The site on this target, a PIN domain nuclease from Acidobacteriota, poses a mixed chemical problem. Its loops and strands present aromatic and aliphatic side chains alongside arginines, glutamines and backbone polar groups, so a binder must cover greasy surface without stranding groups that would otherwise hydrogen-bond to water.

Target sequence: MGGTPGCAEGSFRRARRRGELPAGRTRVLLWPKGARVSRIYWDTMLFIYWLEDHPQFAKRVDAIHSRMQERNDQLLTAAFTIGEVLAGIYRQGKSGSAKQTKEALLSVVSEVVEFTADTAERYGQIRGSLGVAAPDAIHLASAAEAGTDLFLTNDKRLLGKFVRGVQFIASLDTQLF

Starting minibinder sequence: MTKAEKELFEQALEKLRVYAKQGDKDLDELMESTLRVFRNFTSEEAYEEFKKVLEEEVKKYQQ

Modelled complex:
């Protein structure tokens, strides 16, 4: 597993090793024993900030991910997320890096939520009742169908929305991490 | 409670009140799922206080 030193991919080197955490090690917990593993959903922009080493947000996203690994949290996102990230790659004329980018995303995510007919039904309910844009409704529907504890976004307009199946919505500046 | 714990607490109460006013009949289930997640992000002391308040809030709608 080789990577070129000094590129934006360096931010993903730690992420690519997440699935390689030693078996049987007890992580340090600030919470009572027996708490179940949290299911935390990231929208597309968090991955983009991290991939592009965004000057303002990449360090915050990396810190959140490190904390999630310490807590043994599950990272969820949608199949739609992969498409949105790759659309950016193709738009930039970088089709040659699309496979590597997809593999990097899959290496850091615990679960990729498929968009099924049931997901589409929830999308329709969310789109119609909350007035959110289609990409936001797709993410919220995917998170809801998977059962999400915490939905993380940098779009503050989503704060204060309530979606059945998504327990909490928080921004990148949350102090949970 | 920390600021983060208060943020989650307030979000949970508002969500419960909205669903209750809409006539949602699964408030106990909502409370249980909320508490399960809250436990993952809070101290034991905050969890117990939040649980007590949330249980009282649910009772207001179970007339």
């Amino acid at each position: 597993m080789g990577g070129t030193p000094g590129c934006a991919e360096g931010s993903f080197r730690r992420a690519r090793r997440r699935g390689e955490l030693p078996a049987g090690r007890t992580r340090v917990l600030l919470w009572p024993k027996g708490a179940r593993v949290s299911r935390i959903y990231w929208d597309t922009m968090l991955f983009i900030y991290w991939l592009e080493d965004h000057p303002q947000f990449a360090k915050r996203v990396d810190a959140i991910h490190s904390r999630m690994q310490e807590r043994n949290d599950q990272l969820l996102t949608a199949a739609f997320t992969i498409g949105e990230v790759l659309a950016g790659i193709y738009r930039q004329g970088k089709s040659g890096s699309a496979k590597q980018t997809k593999e990097a995303l899959l290496s850091v995510v615990s679960e990729v939520v498929e968009f099924t007919a049931d997901t589409a039904e929830r999308y329709g309910q969310i789109r119609g009742s909350l007035g959110v844009a289609a990409p936001d409704a797709i993410h919220l529907a995917s998170a809801a169908e998977a059962g999400t504890d915490l939905f993380l976004t940098n779009d503050k307009r989503l704060l204060g929305k309530f979606v059945r199946g998504v327990q909490f919505i928080a921004s990148l500046d949350t102090q949970l991490f | 409670m920390t600021k983060a714990e208060k943020e989650l607490f307030e979000q949970a109460l508002e969500k419960l009140r909205v669903y209750a006013k809409q006539g949602d009949k699964d408030l106990d289930e909502l409370m249980e799922s909320t508490l399960r997640v809250f436990r993952n992000f809070t101290s034991e002391e905050a969890y117990e206080e939040f649980k007590k308040v949330l249980e009282e809030e649910v009772k207001k709608y179970q007339q």

All structures and outcomes here are computed, with no laboratory measurement behind them. Each variant is built from and compared with the reference, the best design up to that point. The binder has 63 residues, so higher numbers belong to the target, and lower-numbered target residues are identified as such. Initially, binder helix 1 runs past Leu176, Phe168 and Phe162, the following loop reaches Arg164, and helix 2 lies across Gln167 and Phe168 toward Arg71.

Lys15→His, in helix 1, has an unfavorable predicted effect on binding. Like lysine, histidine rests against Phe162, and it adds a hydrogen bond to the Gln167 backbone. Nearby, however, Tyr19 loses its bond to the Arg164 backbone. The ring may suit this spot less well than a flexible chain.

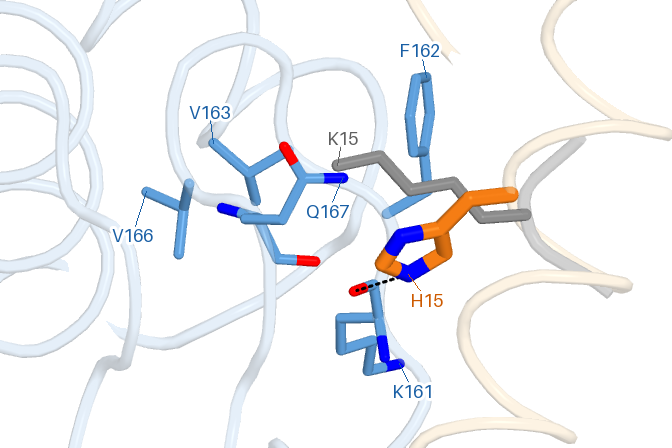
Lys15→His near target Phe162 and Gln167, with the old side chain in gray, the new one in orange and target residues in blue. These views use one predicted model apiece and draw its polar contacts as dashes; some don't hold up in repeat predictions, and the text doesn't count them.

Leu8→Glu with Ala12→Phe is expected to weaken binding greatly. In the reference, both helix 1 positions touch Phe168, and Leu8 also meets Leu176. The variant cannot be placed reliably on the target, so its contacts are unknown. A charge on a nonpolar patch and crowding by the new ring are both plausible causes.

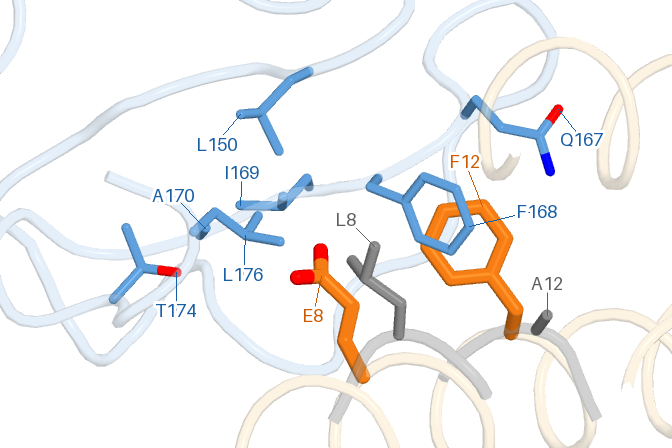
Leu8→Glu and Ala12→Phe laid onto the earlier design's pose, near target Phe168 and Leu176.

The Tyr19→Gln variant is modelled as a weaker binder than the reference. Tyrosine, late in helix 1, lies against Phe162 and Arg164 and hydrogen-bonds to the latter's backbone. Glutamine makes no lasting contact, probably because it lacks the ring's reach and broad face.

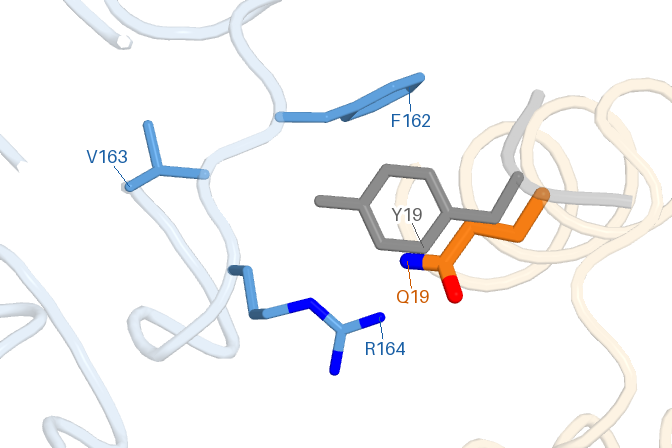
Tyr19→Gln beside target Phe162, Val163 and Arg164.

The Gln11→Phe variant is predicted to bind about as well as the reference. Glutamine, midway along helix 1, touches Phe168 and hydrogen-bonds to the Ile169 backbone. Phenylalanine gives up that bond but packs against Phe162, Phe168 and Ile169. The added packing appears to offset the polar loss, and Gln11 is retained.

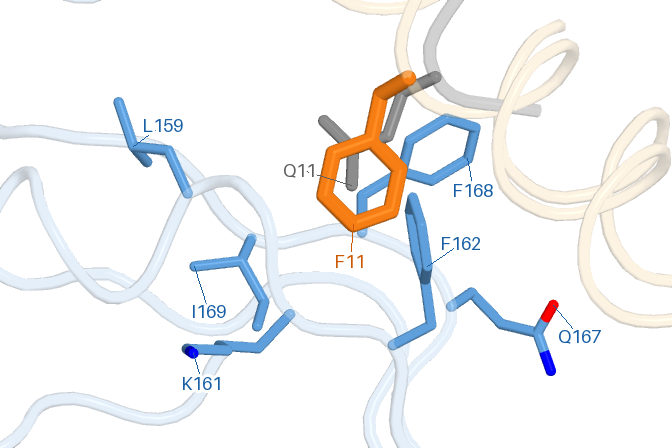
Gln11→Phe among target Phe162, Phe168 and Ile169.

Computed against the reference, Ala12→Leu is strongly negative for binding. The alanine methyl sits on Phe168, whereas leucine only grazes Gln167. Ala4 and Leu8 also come away from Leu176, and Gln11 loses its backbone bond. This spread of losses suggests that the larger side chain props helix 1 off the surface.

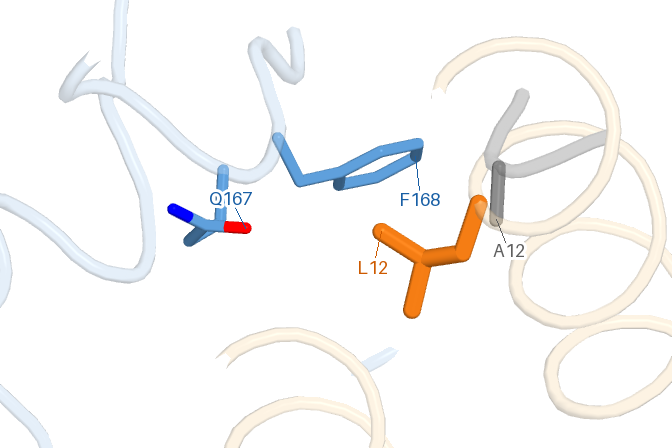
Ala12→Leu next to target Gln167 and Phe168.

With Tyr19→Phe and Ser33→Ala together, predicted binding moves upward. Phe19 forfeits the bond to the Arg164 backbone but keeps contact with Phe162 and Arg164 and adds Val163. In helix 2, Ala33 only brushes Gln167, to which serine was hydrogen-bonded, and Thr34 loses its bond there too. Leu30 now reaches Arg164, and Lys3 reaches Gln175. Nonpolar contact may be worth more here than the lost bonds, although neither substitution can be credited alone. Both carry forward into the new reference.

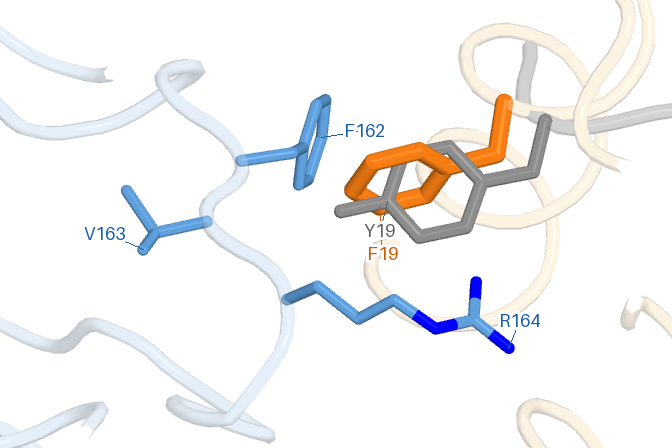
Tyr19→Phe beside target Phe162, Val163 and Arg164.

The predicted effect of Phe19→His with Ala33→Val is strongly unfavorable. Histidine loses Phe162 and Val163 and scarcely reaches Arg164, while Leu30 also leaves Arg164. Valine makes fuller contact with Gln167 than alanine does. The smaller, more polar ring is a likely cause, but valine's poor helix propensity could contribute.

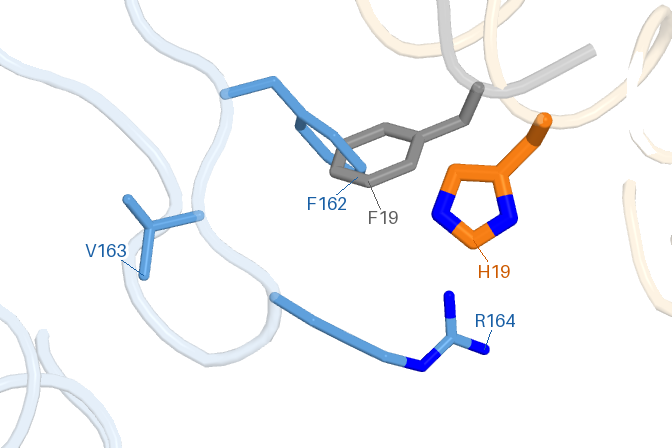
Phe19→His beside target Phe162, Val163 and Arg164.

Leu30→Tyr with Asn40→Trp, both in helix 2, is expected to weaken binding sharply. Position 30 shifts its contact from Arg164 to Gln167. Asn40 hydrogen-bonds to target Ser38, to the backbone of target Arg36 and, through its own backbone, to Arg71. Tryptophan replaces these bonds with packing against target Trp31, Val37 and Ser38. Bulk may be a poor trade for that polar network, though the two substitutions are not separated.

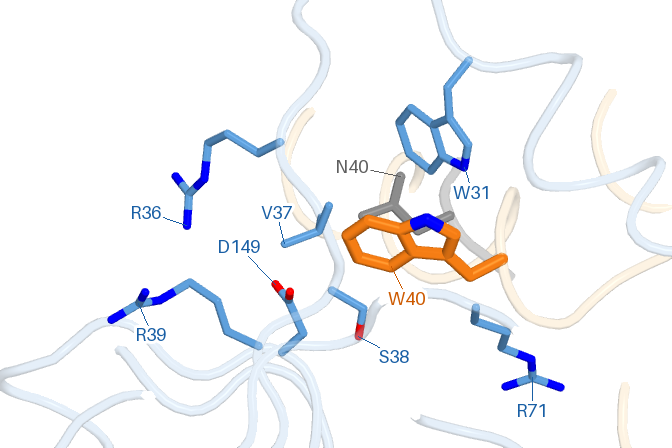
Asn40→Trp among target Trp31, Arg36, Val37, Ser38 and Arg71.

The variant carrying Leu8→Phe and Glu14→Pro is modelled as a much weaker binder. Phe8 keeps leucine's partners, Phe168 and Leu176. Proline loses the contact that Glu14 makes with Phe162, and Val18 leaves that ring as well. Lacking a backbone amide hydrogen, proline probably distorts helix 1, although the extra bulk at position 8 may also matter.

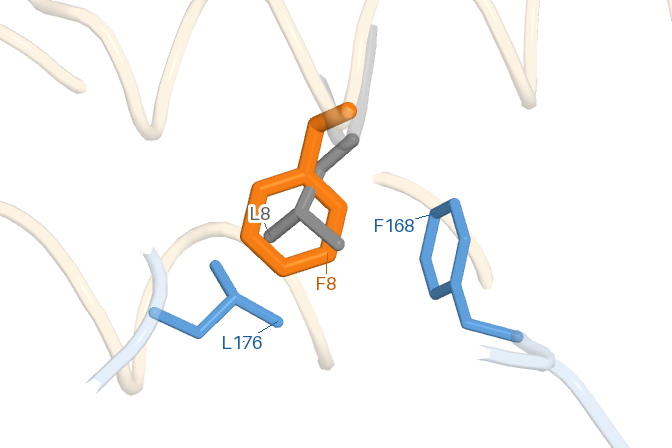
Leu8→Phe with target Phe168 and Leu176.

The Thr34→Met variant is predicted to bind the target better. Both side chains contact Phe168 from helix 2, but methionine is longer, less polar and better suited to a helix, and may mold itself more closely to the ring. Lys15 also exchanges a hydrogen bond to Gln167 for bonds to the backbones of Val163 and Val166, so part of the gain may be indirect. This variant becomes the reference.

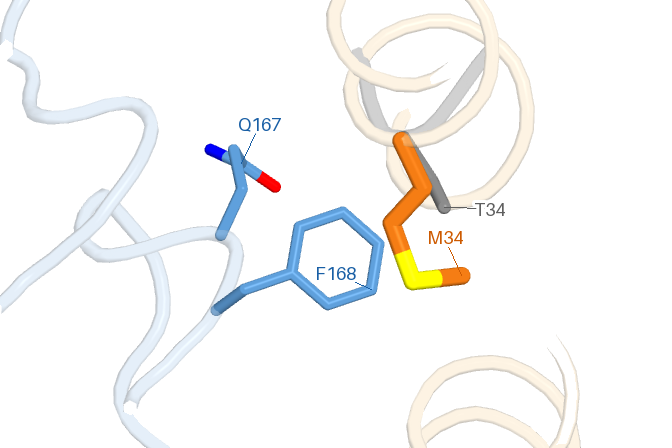
Thr34→Met next to target Gln167 and Phe168.

For Glu7→Asp with Val18→Lys, the computed outcome is negative for binding. In the reference, Glu7 of helix 1 lies against Thr174 and hydrogen-bonds to it and to the Gln175 backbone. Aspartate, one methylene shorter, holds no stable contact. Lys18 still touches Phe162, as valine does, but brings a charge beside it. Lost reach at position 7 is the more visible explanation, without being isolated.

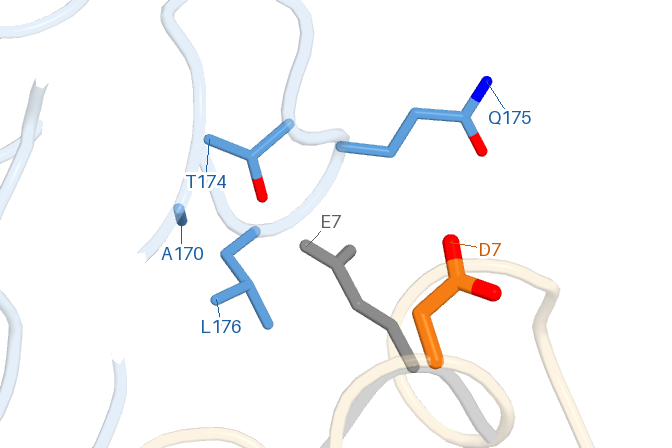
Glu7→Asp near target Thr174 and Gln175.

Phe41→Leu sends predicted binding downward. From helix 2, phenylalanine spans Arg71, Leu176 and Phe177, whereas leucine reaches only Leu176. Glu7 also loses its hold on Thr174 and Gln175. Hydrophobicity alone seems insufficient here, since the smaller side chain cannot bridge the same residues.

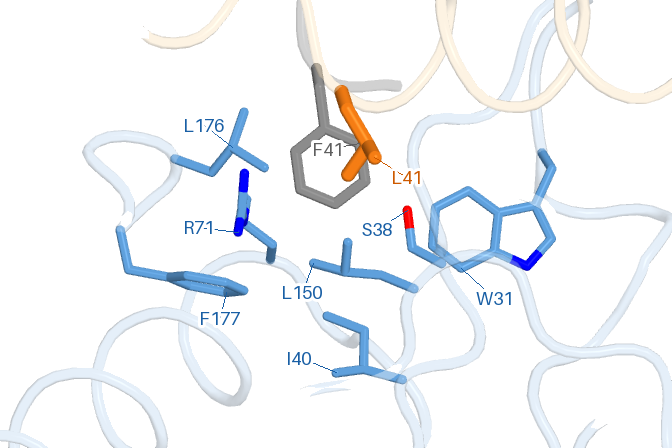
Phe41→Leu among target Arg71, Leu176 and Phe177.

Met34→Phe has an unfavorable computed effect on binding. The ring keeps the Phe168 contact and adds Gln167, but Glu7 loses its packing on Thr174 and its bond to the Gln175 backbone. A rigid ring may shift the binder where methionine can adapt, which would explain why methionine outperforms both a shorter and a bulkier residue.

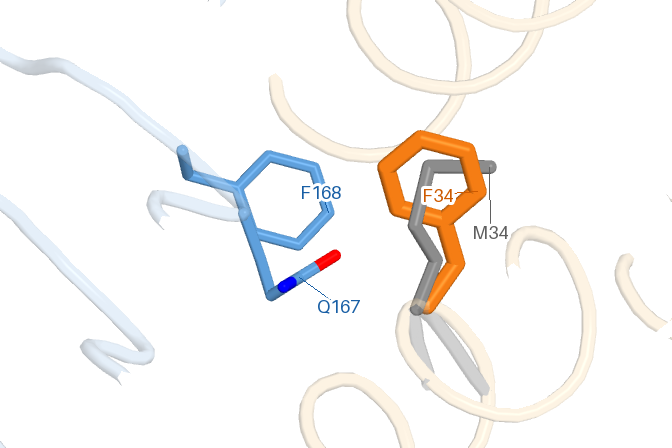
Met34→Phe near target Gln167 and Phe168, with the old binder laid onto the new pose.

Glu7→Arg with Asp24→Asn is expected to weaken binding greatly. Arginine keeps none of glutamate's contacts with Thr174 and Gln175. In the binder's loop, Asp24 forms a salt bridge with Arg164, which neutral asparagine only skims. The pair removes polar anchors at separate ends of the interface, and both losses probably count.

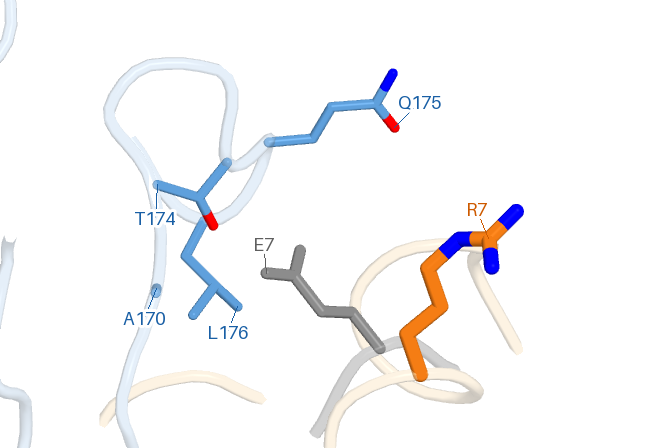
Glu7→Arg near target Thr174 and Gln175.

The Ala12→Val variant is modelled as a weaker binder than the reference. Valine still contacts Phe168, but binder Phe38 no longer does, and Asn40 loses its bond to the backbone of target Arg36. Together with the larger penalty for leucine, this suggests that position 12 has room for little more than a methyl group.

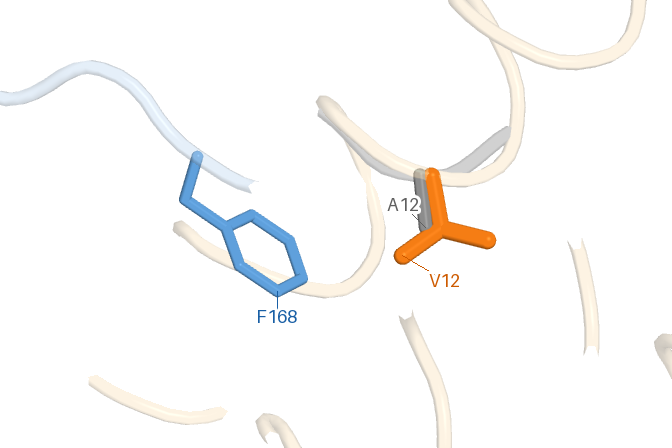
Ala12→Val next to target Phe168.

The variant with Glu7→Ile and Phe19→Ala is predicted to bind far worse. The isoleucine side chain cannot hydrogen-bond to Thr174 or Gln175 and finds no steady partner. Alanine leaves Phe162 and hardly meets Arg164, while Lys15 loses its bond to the Val163 backbone. Both losses resemble earlier ones at these positions, but their shares are unknown.

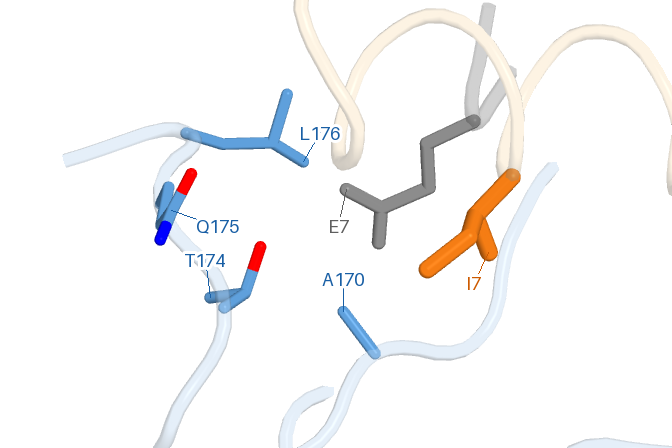
Glu7→Ile near target Thr174 and Gln175.

Computed against the reference, Lys15→Arg with Asp26→Pro is negative for binding. Arginine preserves lysine's contact with Phe162 and its bonds to the backbones of Val163, Val166 and Gln167, and engages Gln167 further. Proline removes only a glancing contact with Arg164. These local contacts do not explain the decline. Ala33 leaves Gln167 and Phe41 leaves Phe177, perhaps reflecting a shift of helix 2.

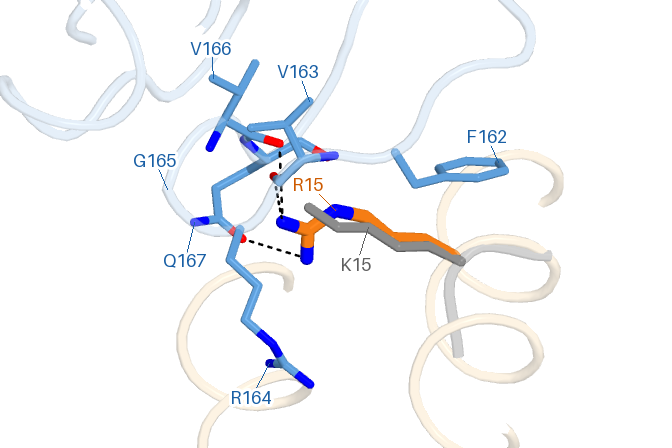
Lys15→Arg along the target segment from Phe162 to Gln167.

With Lys15→Tyr, predicted binding falls steeply. Tyrosine lies against Phe162, Val166 and Gln167 and hydrogen-bonds to the backbones of Val163, Gly165 and Val166, so the contacts alone do not account for the drop. As with histidine, a largely uncharged ring may be a poor replacement for a flexible cation near backbone carbonyls.

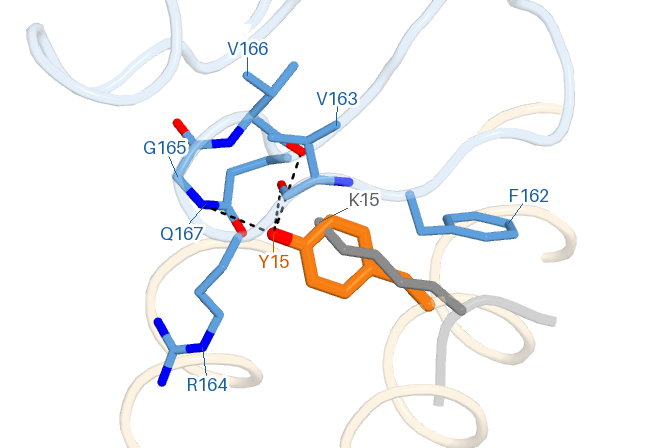
Lys15→Tyr along the target segment from Phe162 to Gln167.

The best design overall carries Tyr19→Phe, Ser33→Ala and Thr34→Met. It is predicted to bind far better than the starting design, and its interface is modelled with confidence.

Final sequence: MTKAEKELFEQALEKLRVFAKQGDKDLDELMEAMLRVFRNFTSEEAYEEFKKVLEEEVKKYQQ

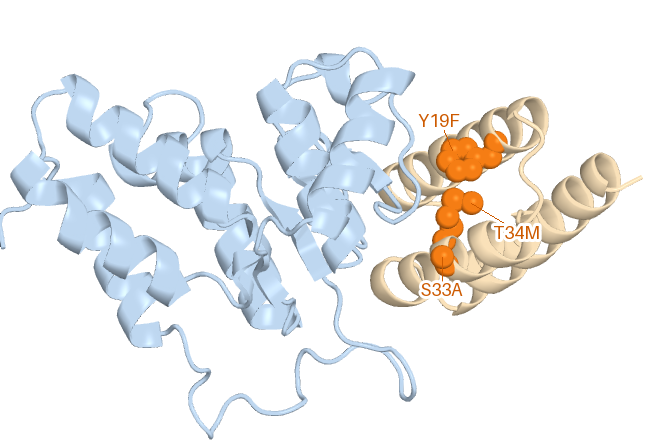
The final complex, with the target in pale blue, the binder in pale orange and the side chains that differ from the start as orange spheres.

The predictions favor a binder that fits nonpolar side chains closely around the target's Phe168 and Phe162. At Phe168, this means Leu8, Val37 and Phe38, with a small alanine at position 12 and a flexible methionine at 34. At Phe162, it means Val18 and a large aromatic ring at 19, with phenylalanine faring best when paired with Ala33. Position 41 favors an aromatic ring broad enough to span Arg71, Leu176 and Phe177, while position 11 accepts either glutamine or phenylalanine.

Around these patches, the predictions favor Lys15 against the target's backbone, Glu7 at Thr174 and Gln175, Asp24 opposite Arg164, and Asn40 beside target Ser38, although the evidence for the latter three comes from paired substitutions. They disfavor added bulk at 12, rings at 15 or 34, and smaller side chains at 19 or 41. Charge at position 8 and proline at 14 or 26 are also suspect, again only in combination. Extra local contacts are no assurance of better predicted binding, particularly when they cost contacts elsewhere.